# Shaping a minibinder for a DUF2007 protein

The target is a DUF2007 domain-containing protein from Cytophagales. Its site is a mostly helical surface, bordered by loops, with both nonpolar and charged side chains.

Target sequence: MDNWQPVFKDSSPVRVEIVKAILEENDIPAVVLNKQESVYKLHGAYEVLVPKNEFLKAINIVKNEITF

Starting minibinder, 94 residues long: SGEEEERERDVKAFLERAVFFLVFFIRHHERLRKELLRIFVRVVREHGVSLEKVREYKKIFREAVKKRASGEELEEMLRVFDEFFEKVFAALAQ

Backbone model:
């Protein structure tokens, strides 16, 4: 976790998967952290994390290029 | 088993949320629609959702969309919906 930082948090699993996919298209590794035992079961707390060294690039993409 | 039924309900719920997101929030965002298609197909494959189940879900989701819109907006939503599922079926046939 020290090498991975959250760049997006949302209650919708669909939105976090889209964010992850877009980051990967920009060659940024990304993972979804789900606080629940079932990935698809319930409205929950999801985070998209990226490597620390990709954080600034990723946060700019999330904040400036992804509009839901 | 109860675990299998629970997983099936969870996957169906995700796929339904994806379809609603498609037609209500991103139907004009070509890039995001392409990403959602890739995600939808991946989830279907990863969880072993049969083609017959996907056809069943399409019917259920289509009726749910029809209940939440009308007029010209609904016509556009259903066009995007139908095009999306044609691409889903084409991808699953590969």
């Amino acid at each position: 976790m020290d090498n991975w930082q959250p760049v997006f948090k949302d209650s919708s699993p669909v939105r976090v998967e889209i964010v992850k996919a877009i980051l990967e298209e920009n060659d940024i590794p990304a993972v979804v952290l789900n606080k629940q035992e079932s990935v698809y079961k319930l409205h929950g707390a999801y985070e998209v994390l990226v490597p620390k060294n990709e954080f600034l690039k990723a946060i700019n993409i999330v904040k400036n290029e992804i509009t839901f | 088993s109860g675990e299998e039924e629970e997983r099936e309900r969870d996957v169906k719920a995700f796929l339904e949320r994806a379809v609603f997101f498609l037609v209500f929030f991103i139907r004009h965002h070509e890039r995001l629609r392409k990403e959602l298609l890739r995600i939808f197909v991946r989830v279907v494959r990863e969880h072993g959702v049969s083609l017959e189940k996907v056809r069943e879900y399409k019917k259920i989701f289509r009726e749910a969309v029809k209940k939440r819109a009308s007029g010209e907006e609904l016509e556009e939503m259903l066009r995007v919906f139908d095009e999306f599922f044609e691409k889903v079926f084409a991808a699953l046939a590969q």

However plausible they seem, all structures and binding effects described here are computed, not measured. Each mutant is made from the running best and compared with it, beginning with the starting design.

## 1. Asp10→Arg

Would swapping the running best for the Asp10→Arg mutant improve predicted binding? No, it is a setback. The mutation reverses a charge in the binder's first helix. Neither design can be placed reliably on the target, so contacts cannot explain the loss.

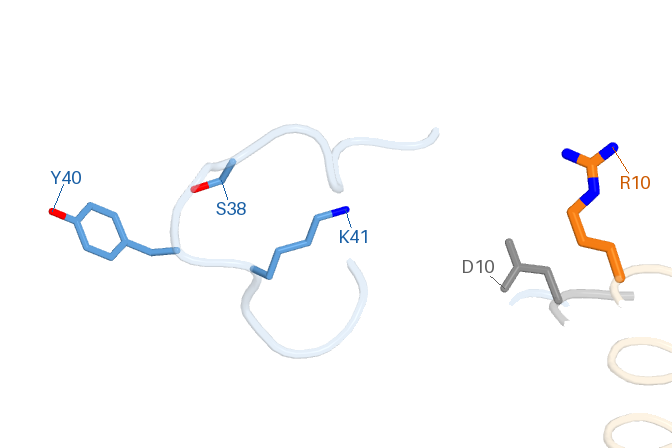
Asp10→Arg, with the old side chain in gray, the new one in orange, and target Ser38, Tyr40 and Lys41 in blue. These views use one predicted model apiece and draw its polar contacts as dashes; the text follows the consensus of the predictions, so the two can differ.

## 2. Arg17→Trp

Does Arg17→Trp leave predicted binding undiminished? No, it impairs it. A flexible, positive side chain in the first helix gives way to a bulky aromatic one, and the binder's position on the target stays uncertain.

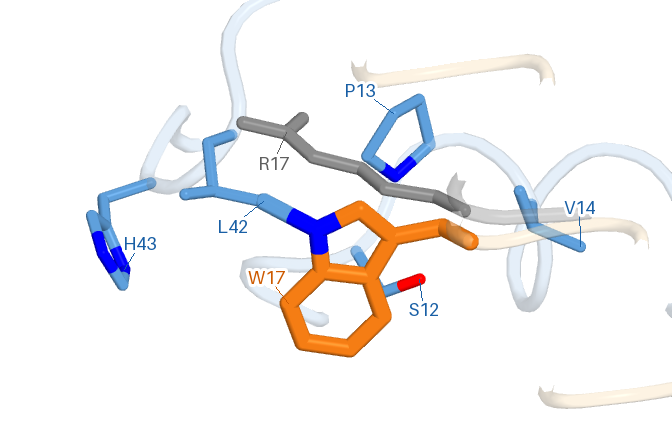
Arg17→Trp with target Ser12, Pro13, Val14, Leu42 and His43.

## 3. Arg31→Tyr

Is the Arg31→Tyr mutant a stronger binder? No, it is predicted to be weaker. Tyrosine removes a positive charge from the binder's second helix, but without a dependable pose for either design, the cause remains open.

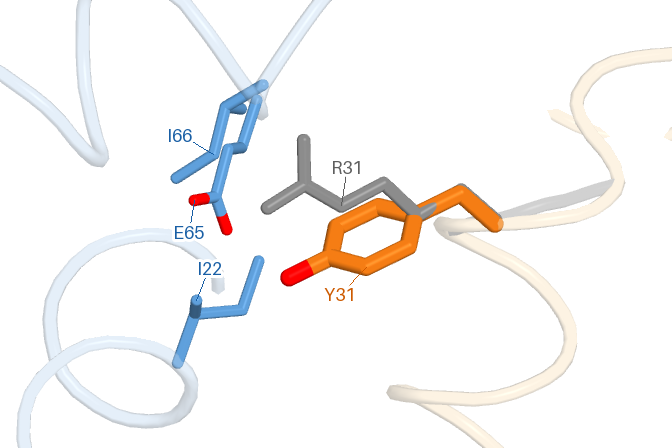
Arg31→Tyr with target Ile22, Glu65 and Ile66, the old binder overlaid on the new pose.

## 4. Ile39→His

How would binding shift if the binder took on Ile39→His? It is expected to weaken. A branched hydrocarbon in the second helix becomes a polar ring, although neither version docks clearly enough for contacts to be compared.

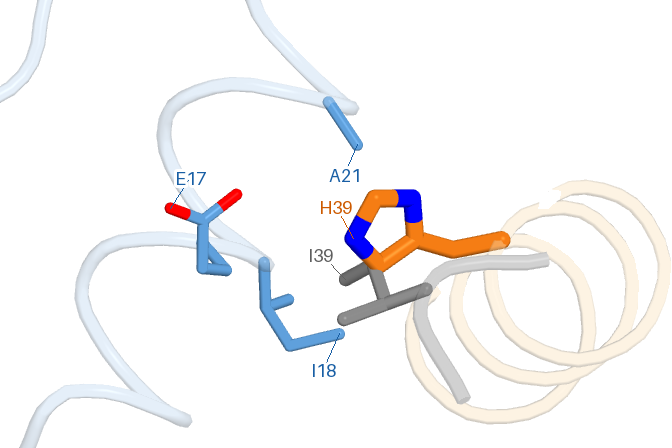
Ile39→His with target Glu17, Ile18 and Ala21.

## 5. Arg17→Ile

Would trading the running best for the Arg17→Ile mutant improve computed binding? No, it is a step back. Like tryptophan, isoleucine removes the charge at this first-helix position and leaves the pose unresolved.

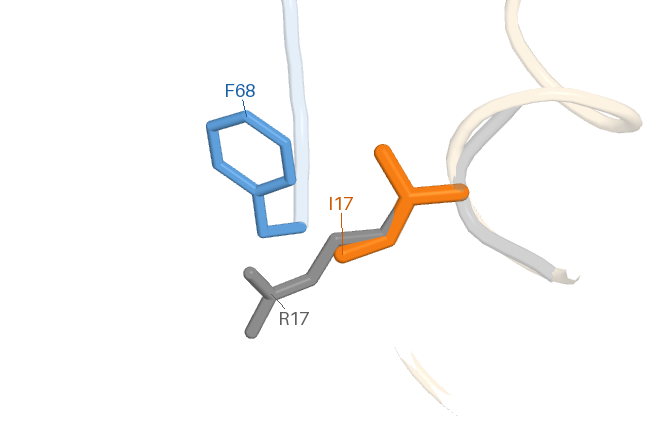
Arg17→Ile with target Phe68, the old binder overlaid on the new pose.

## 6. Arg42→Glu

Does modelled binding hold up under Arg42→Glu? No, it suffers. The mutation turns a positive charge in the second helix negative, but there are no trustworthy contacts to show why that matters.

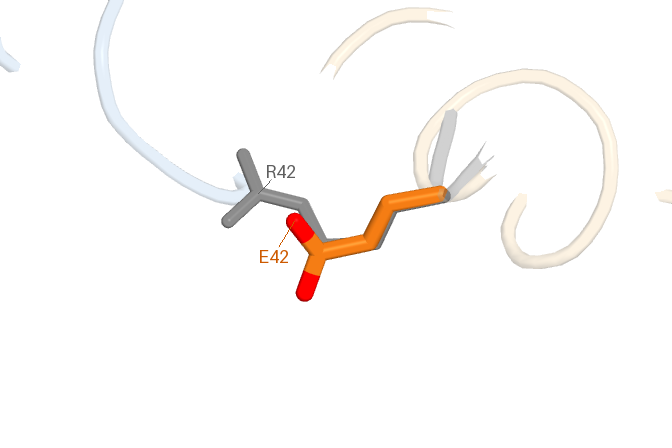
Arg42→Glu, the old binder overlaid on the new pose, with no target residue close enough to draw.

## 7. Phe21→Arg

Does Phe21→Arg make a stronger binder? No, the prediction is a weaker one. An aromatic ring in the first helix becomes a long, positive side chain, and the binder still has no well-defined place on the target.

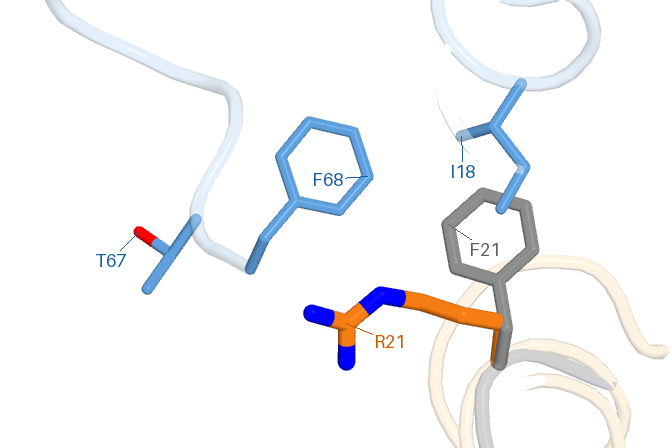
Phe21→Arg with target Ile18, Thr67 and Phe68, the old binder overlaid on the new pose.

## 8. Ile39→Leu

How would binding respond to Ile39→Leu? It is predicted to weaken. Leucine keeps the size and nonpolar character of this second-helix residue but moves its branch point. Shape may therefore matter, though both poses are too uncertain to confirm it.

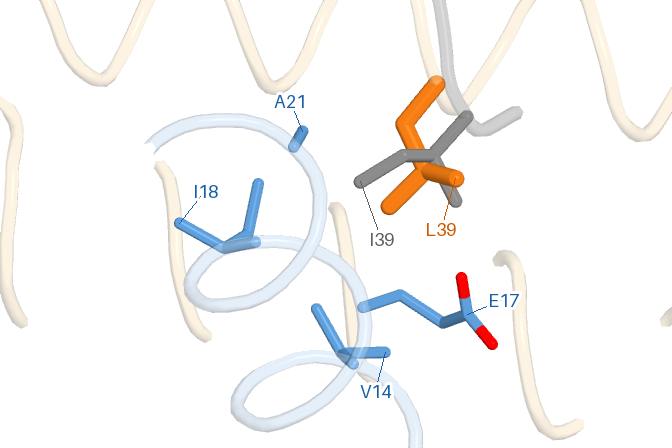
Ile39→Leu with target Val14, Glu17, Ile18 and Ala21.

## 9. Phe25→Glu

Would swapping the running best for the Phe25→Glu mutant improve predicted binding? Yes, it is an improvement. The binder now adopts a credible pose, in which its new first-helix glutamate grazes target Arg15. A negative charge plausibly suits that positive neighbor better than an aromatic ring does. This mutant becomes the running best.

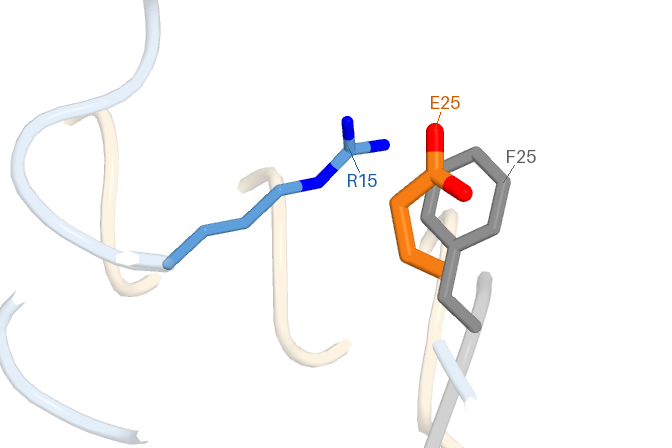
Phe25→Glu with target Arg15.

## 10. Glu25→Trp

Does Glu25→Trp in the binder leave predicted binding intact? No, it impairs it. Glutamate lies at the edge of contact with target Arg15, whereas tryptophan leaves the whole pose uncertain. Both aromatic residues tried here fare worse than glutamate, which suggests a preference for its charge or its smaller bulk.

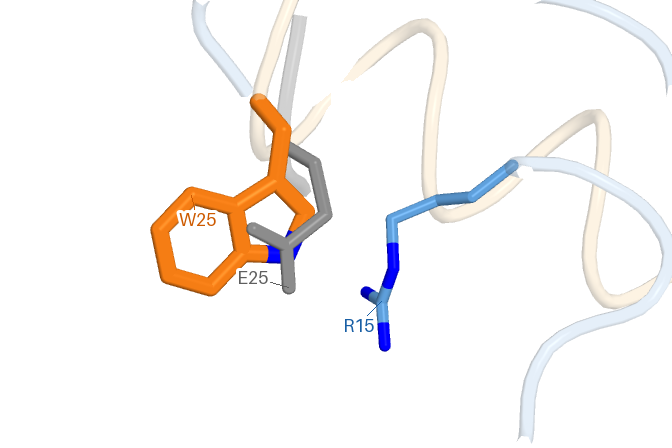
Binder Glu25→Trp with target Arg15.

## 11. Ile39→Tyr

Is the Ile39→Tyr mutant a stronger binder? No, it is modelled as weaker. From the second helix, isoleucine rests against target Glu17 and Ile18. With tyrosine, no reliable pose emerges, perhaps because a long, flat ring cannot reproduce isoleucine's fit.

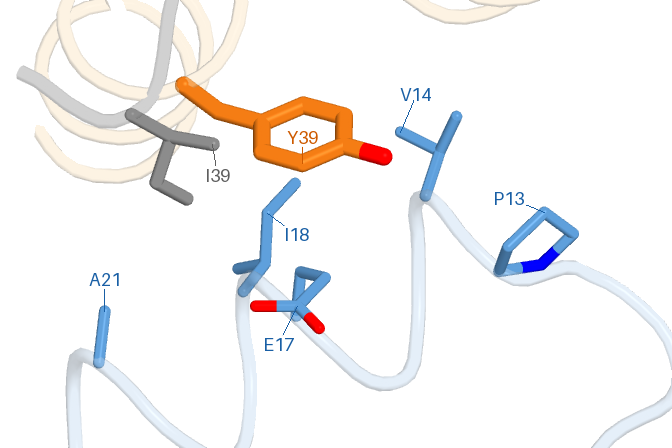
Ile39→Tyr with target Pro13, Val14, Glu17, Ile18 and Ala21.

## 12. Ala18→Leu

How would binding shift if the binder took on Ala18→Leu? It is expected to stay about the same. This first-helix alanine only brushes target Val14. Leucine packs against it, and binder Leu36 also gains contact with target Ile18. The added packing brings no clear benefit, so alanine stays.

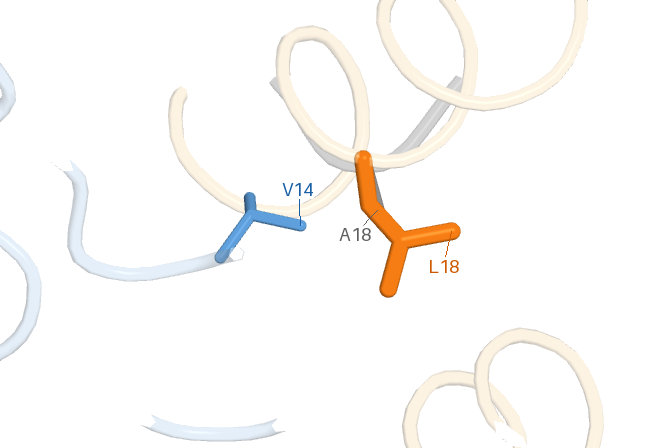
Ala18→Leu with target Val14.

## 13. Phe14→Trp

Would replacing the running best with the Phe14→Trp mutant improve computed binding? No, it is a setback. This first-helix phenylalanine lies across target Pro13, Val14 and Glu17. With tryptophan the binder cannot be placed with confidence, suggesting that the larger ring fits this patch poorly.

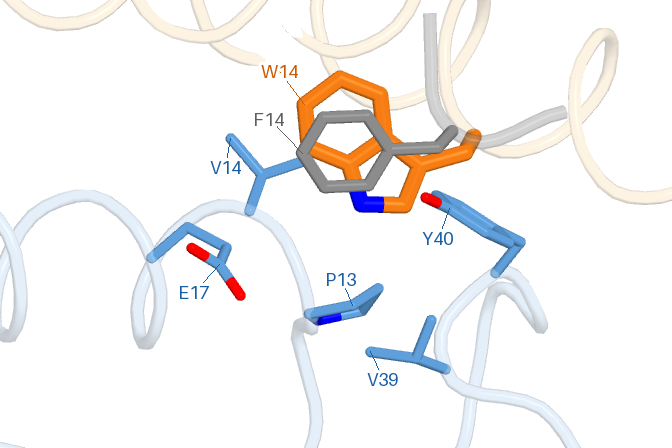
Phe14→Trp with target Pro13, Val14, Glu17, Val39 and Tyr40.

## 14. Phe21→Trp

Does Phe21→Trp leave modelled binding intact? No, it weakens it. Phenylalanine reaches from the first helix to target Val14, Arg15, Ile18 and Phe68, while the tryptophan mutant has no dependable pose. There may be no room for extra bulk among these residues.

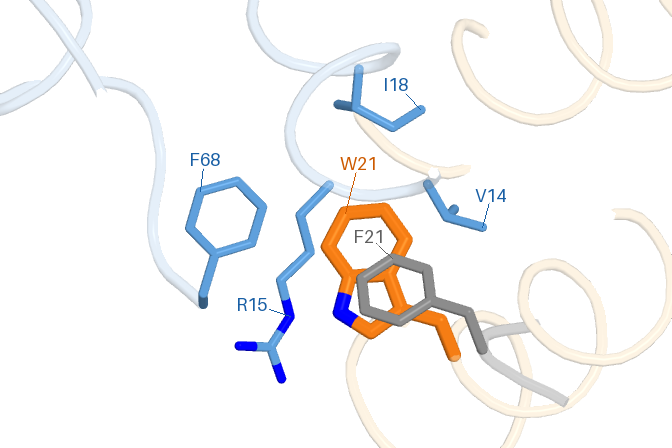
Phe21→Trp with target Val14, Arg15, Ile18 and Phe68.

## 15. Phe21→Thr

Is the Phe21→Thr mutant a stronger binder? Yes, it is predicted to be far stronger. Threonine keeps the contact with target Val14 and gives up those with Arg15, Ile18 and Phe68. Elsewhere, binder Arg42 no longer sits close to the like charge of target Lys20.

Phenylalanine, arginine and tryptophan are all large, so one reading is that a small residue lets the helix settle better, even though it touches less. This mutant, which also carries Phe25→Glu, becomes the running best.

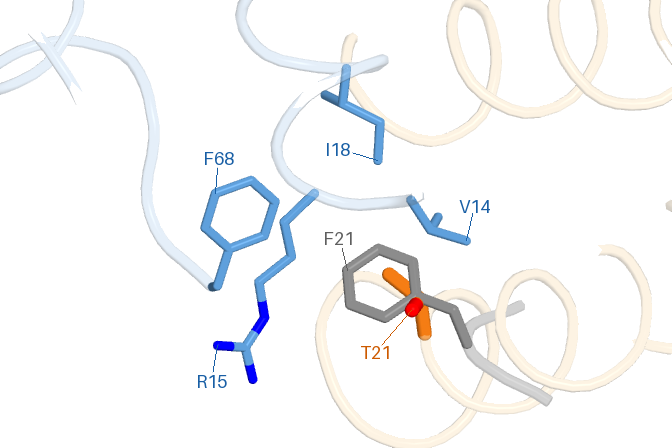
Phe21→Thr with target Val14, Arg15, Ile18 and Phe68.

## 16. Glu35→Ala

How would binding change with Glu35→Ala? It is predicted to strengthen. This second-helix glutamate presses against target Ile22 and Glu25, bringing negative charges together. Alanine only skims those residues and target Ala21. Meanwhile, binder Arg31 gains packing against target Ile22, and binder Leu32 against target Ile18 and Ile22.

Removing the repulsion and some bulk probably lets these neighbors close in. The mutation joins the running best.

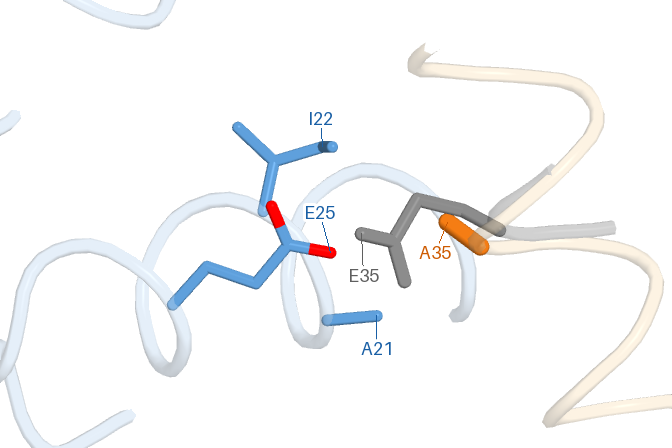
Glu35→Ala with target Ala21, Ile22 and Glu25.

## 17. Ile39→Met

Would swapping the running best for the Ile39→Met mutant improve predicted binding? No, it is a large setback. Isoleucine's packing against target Glu17 and Ile18 gives way to glancing contacts with Val14 and Glu17. Binder Ala35 settles onto target Ile22, and binder Arg42, which is near target Lys20 again in the running best, moves away, but these shifts do not compensate.

Histidine, leucine, tyrosine and methionine all lack isoleucine's branch next to the backbone, so that shape may be what this spot needs.

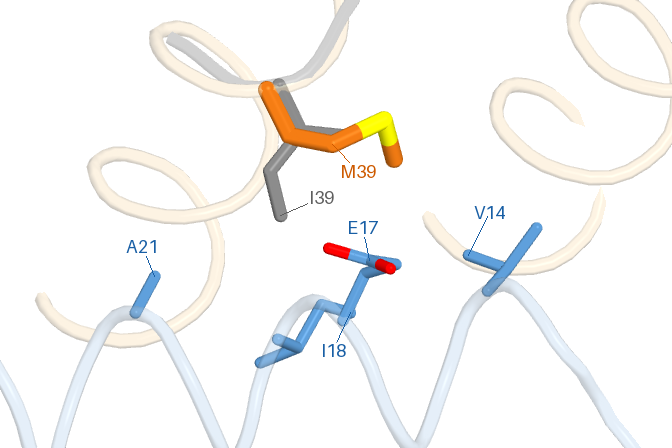
Ile39→Met with target Val14, Glu17, Ile18 and Ala21.

## 18. Glu6→Trp

Does Glu6→Trp leave computed binding intact? Yes, essentially untouched. Early in the first helix, glutamate makes only marginal contact with target Lys41, and tryptophan finds no consistent partner. The position appears peripheral, and the running best keeps glutamate.

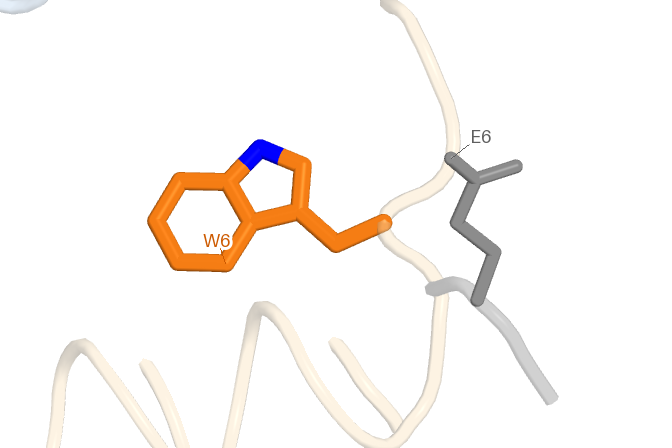
Glu6→Trp, the old binder overlaid on the new pose, with no target residue close enough to draw.

## 19. Arg17→Leu

Is the Arg17→Leu mutant a stronger binder? No, it is predicted to bind about as well. Arginine leans on target Val14, and leucine covers both Val14 and Pro13. The charge seems dispensable in this design, though the contacts do not explain why tryptophan and isoleucine hurt the starting one. Arginine stays.

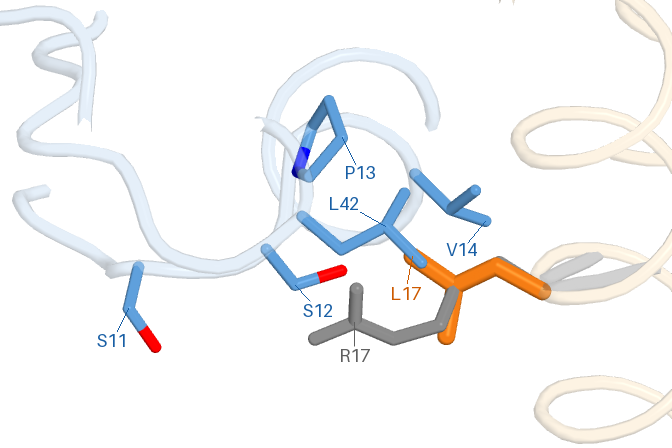
Arg17→Leu with target Ser11, Ser12, Pro13, Val14 and Leu42.

## What this target wants from a binder

The best design overall is Phe21→Thr + Phe25→Glu + Glu35→Ala. It is predicted to bind far better than the starting design, and its interface is modelled with confidence.

Final sequence: SGEEEERERDVKAFLERAVFTLVFEIRHHERLRKALLRIFVRVVREHGVSLEKVREYKKIFREAVKKRASGEELEEMLRVFDEFFEKVFAALAQ

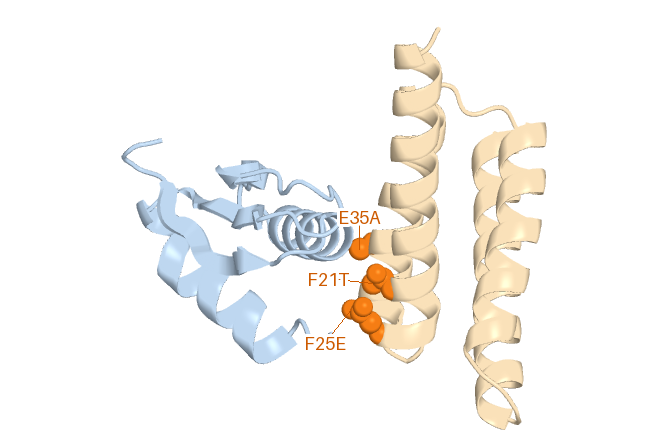
The final complex, with the target in pale blue, the binder in pale orange, and side chains that differ from the start as orange spheres.

The predictions favor nonpolar packing from both binder helices. In the first, Phe14, Arg17, Ala18 and Thr21 gather around target Val14. In the second, Leu32, Leu36 and Ile39 cover target Ile18, with Leu32 also reaching target Ile22 and Ile66. Binder Ile26, in the connecting loop, meets target Phe68.

Complementary charges surround this core. Binder Asp10 forms a salt bridge with target Lys41, and binder Glu25 now forms one with target Arg15. Binder Arg31 pairs with target Glu25 and Glu65, binder Arg38 with target Glu25, and binder Arg42 with target Glu17, despite the nearby target Lys20. In hindsight, these pairings may explain the losses at binder positions 10, 31 and 42.

On the binder, the predictions favor keeping those charges, along with phenylalanine at 14, isoleucine at 39, a compact residue such as threonine at 21, glutamate at 25, and a small, neutral residue at 35. They argue against a larger ring at 14, bulk at 21, aromatics at 25, a negative charge at 35, and even close substitutes for isoleucine at 39.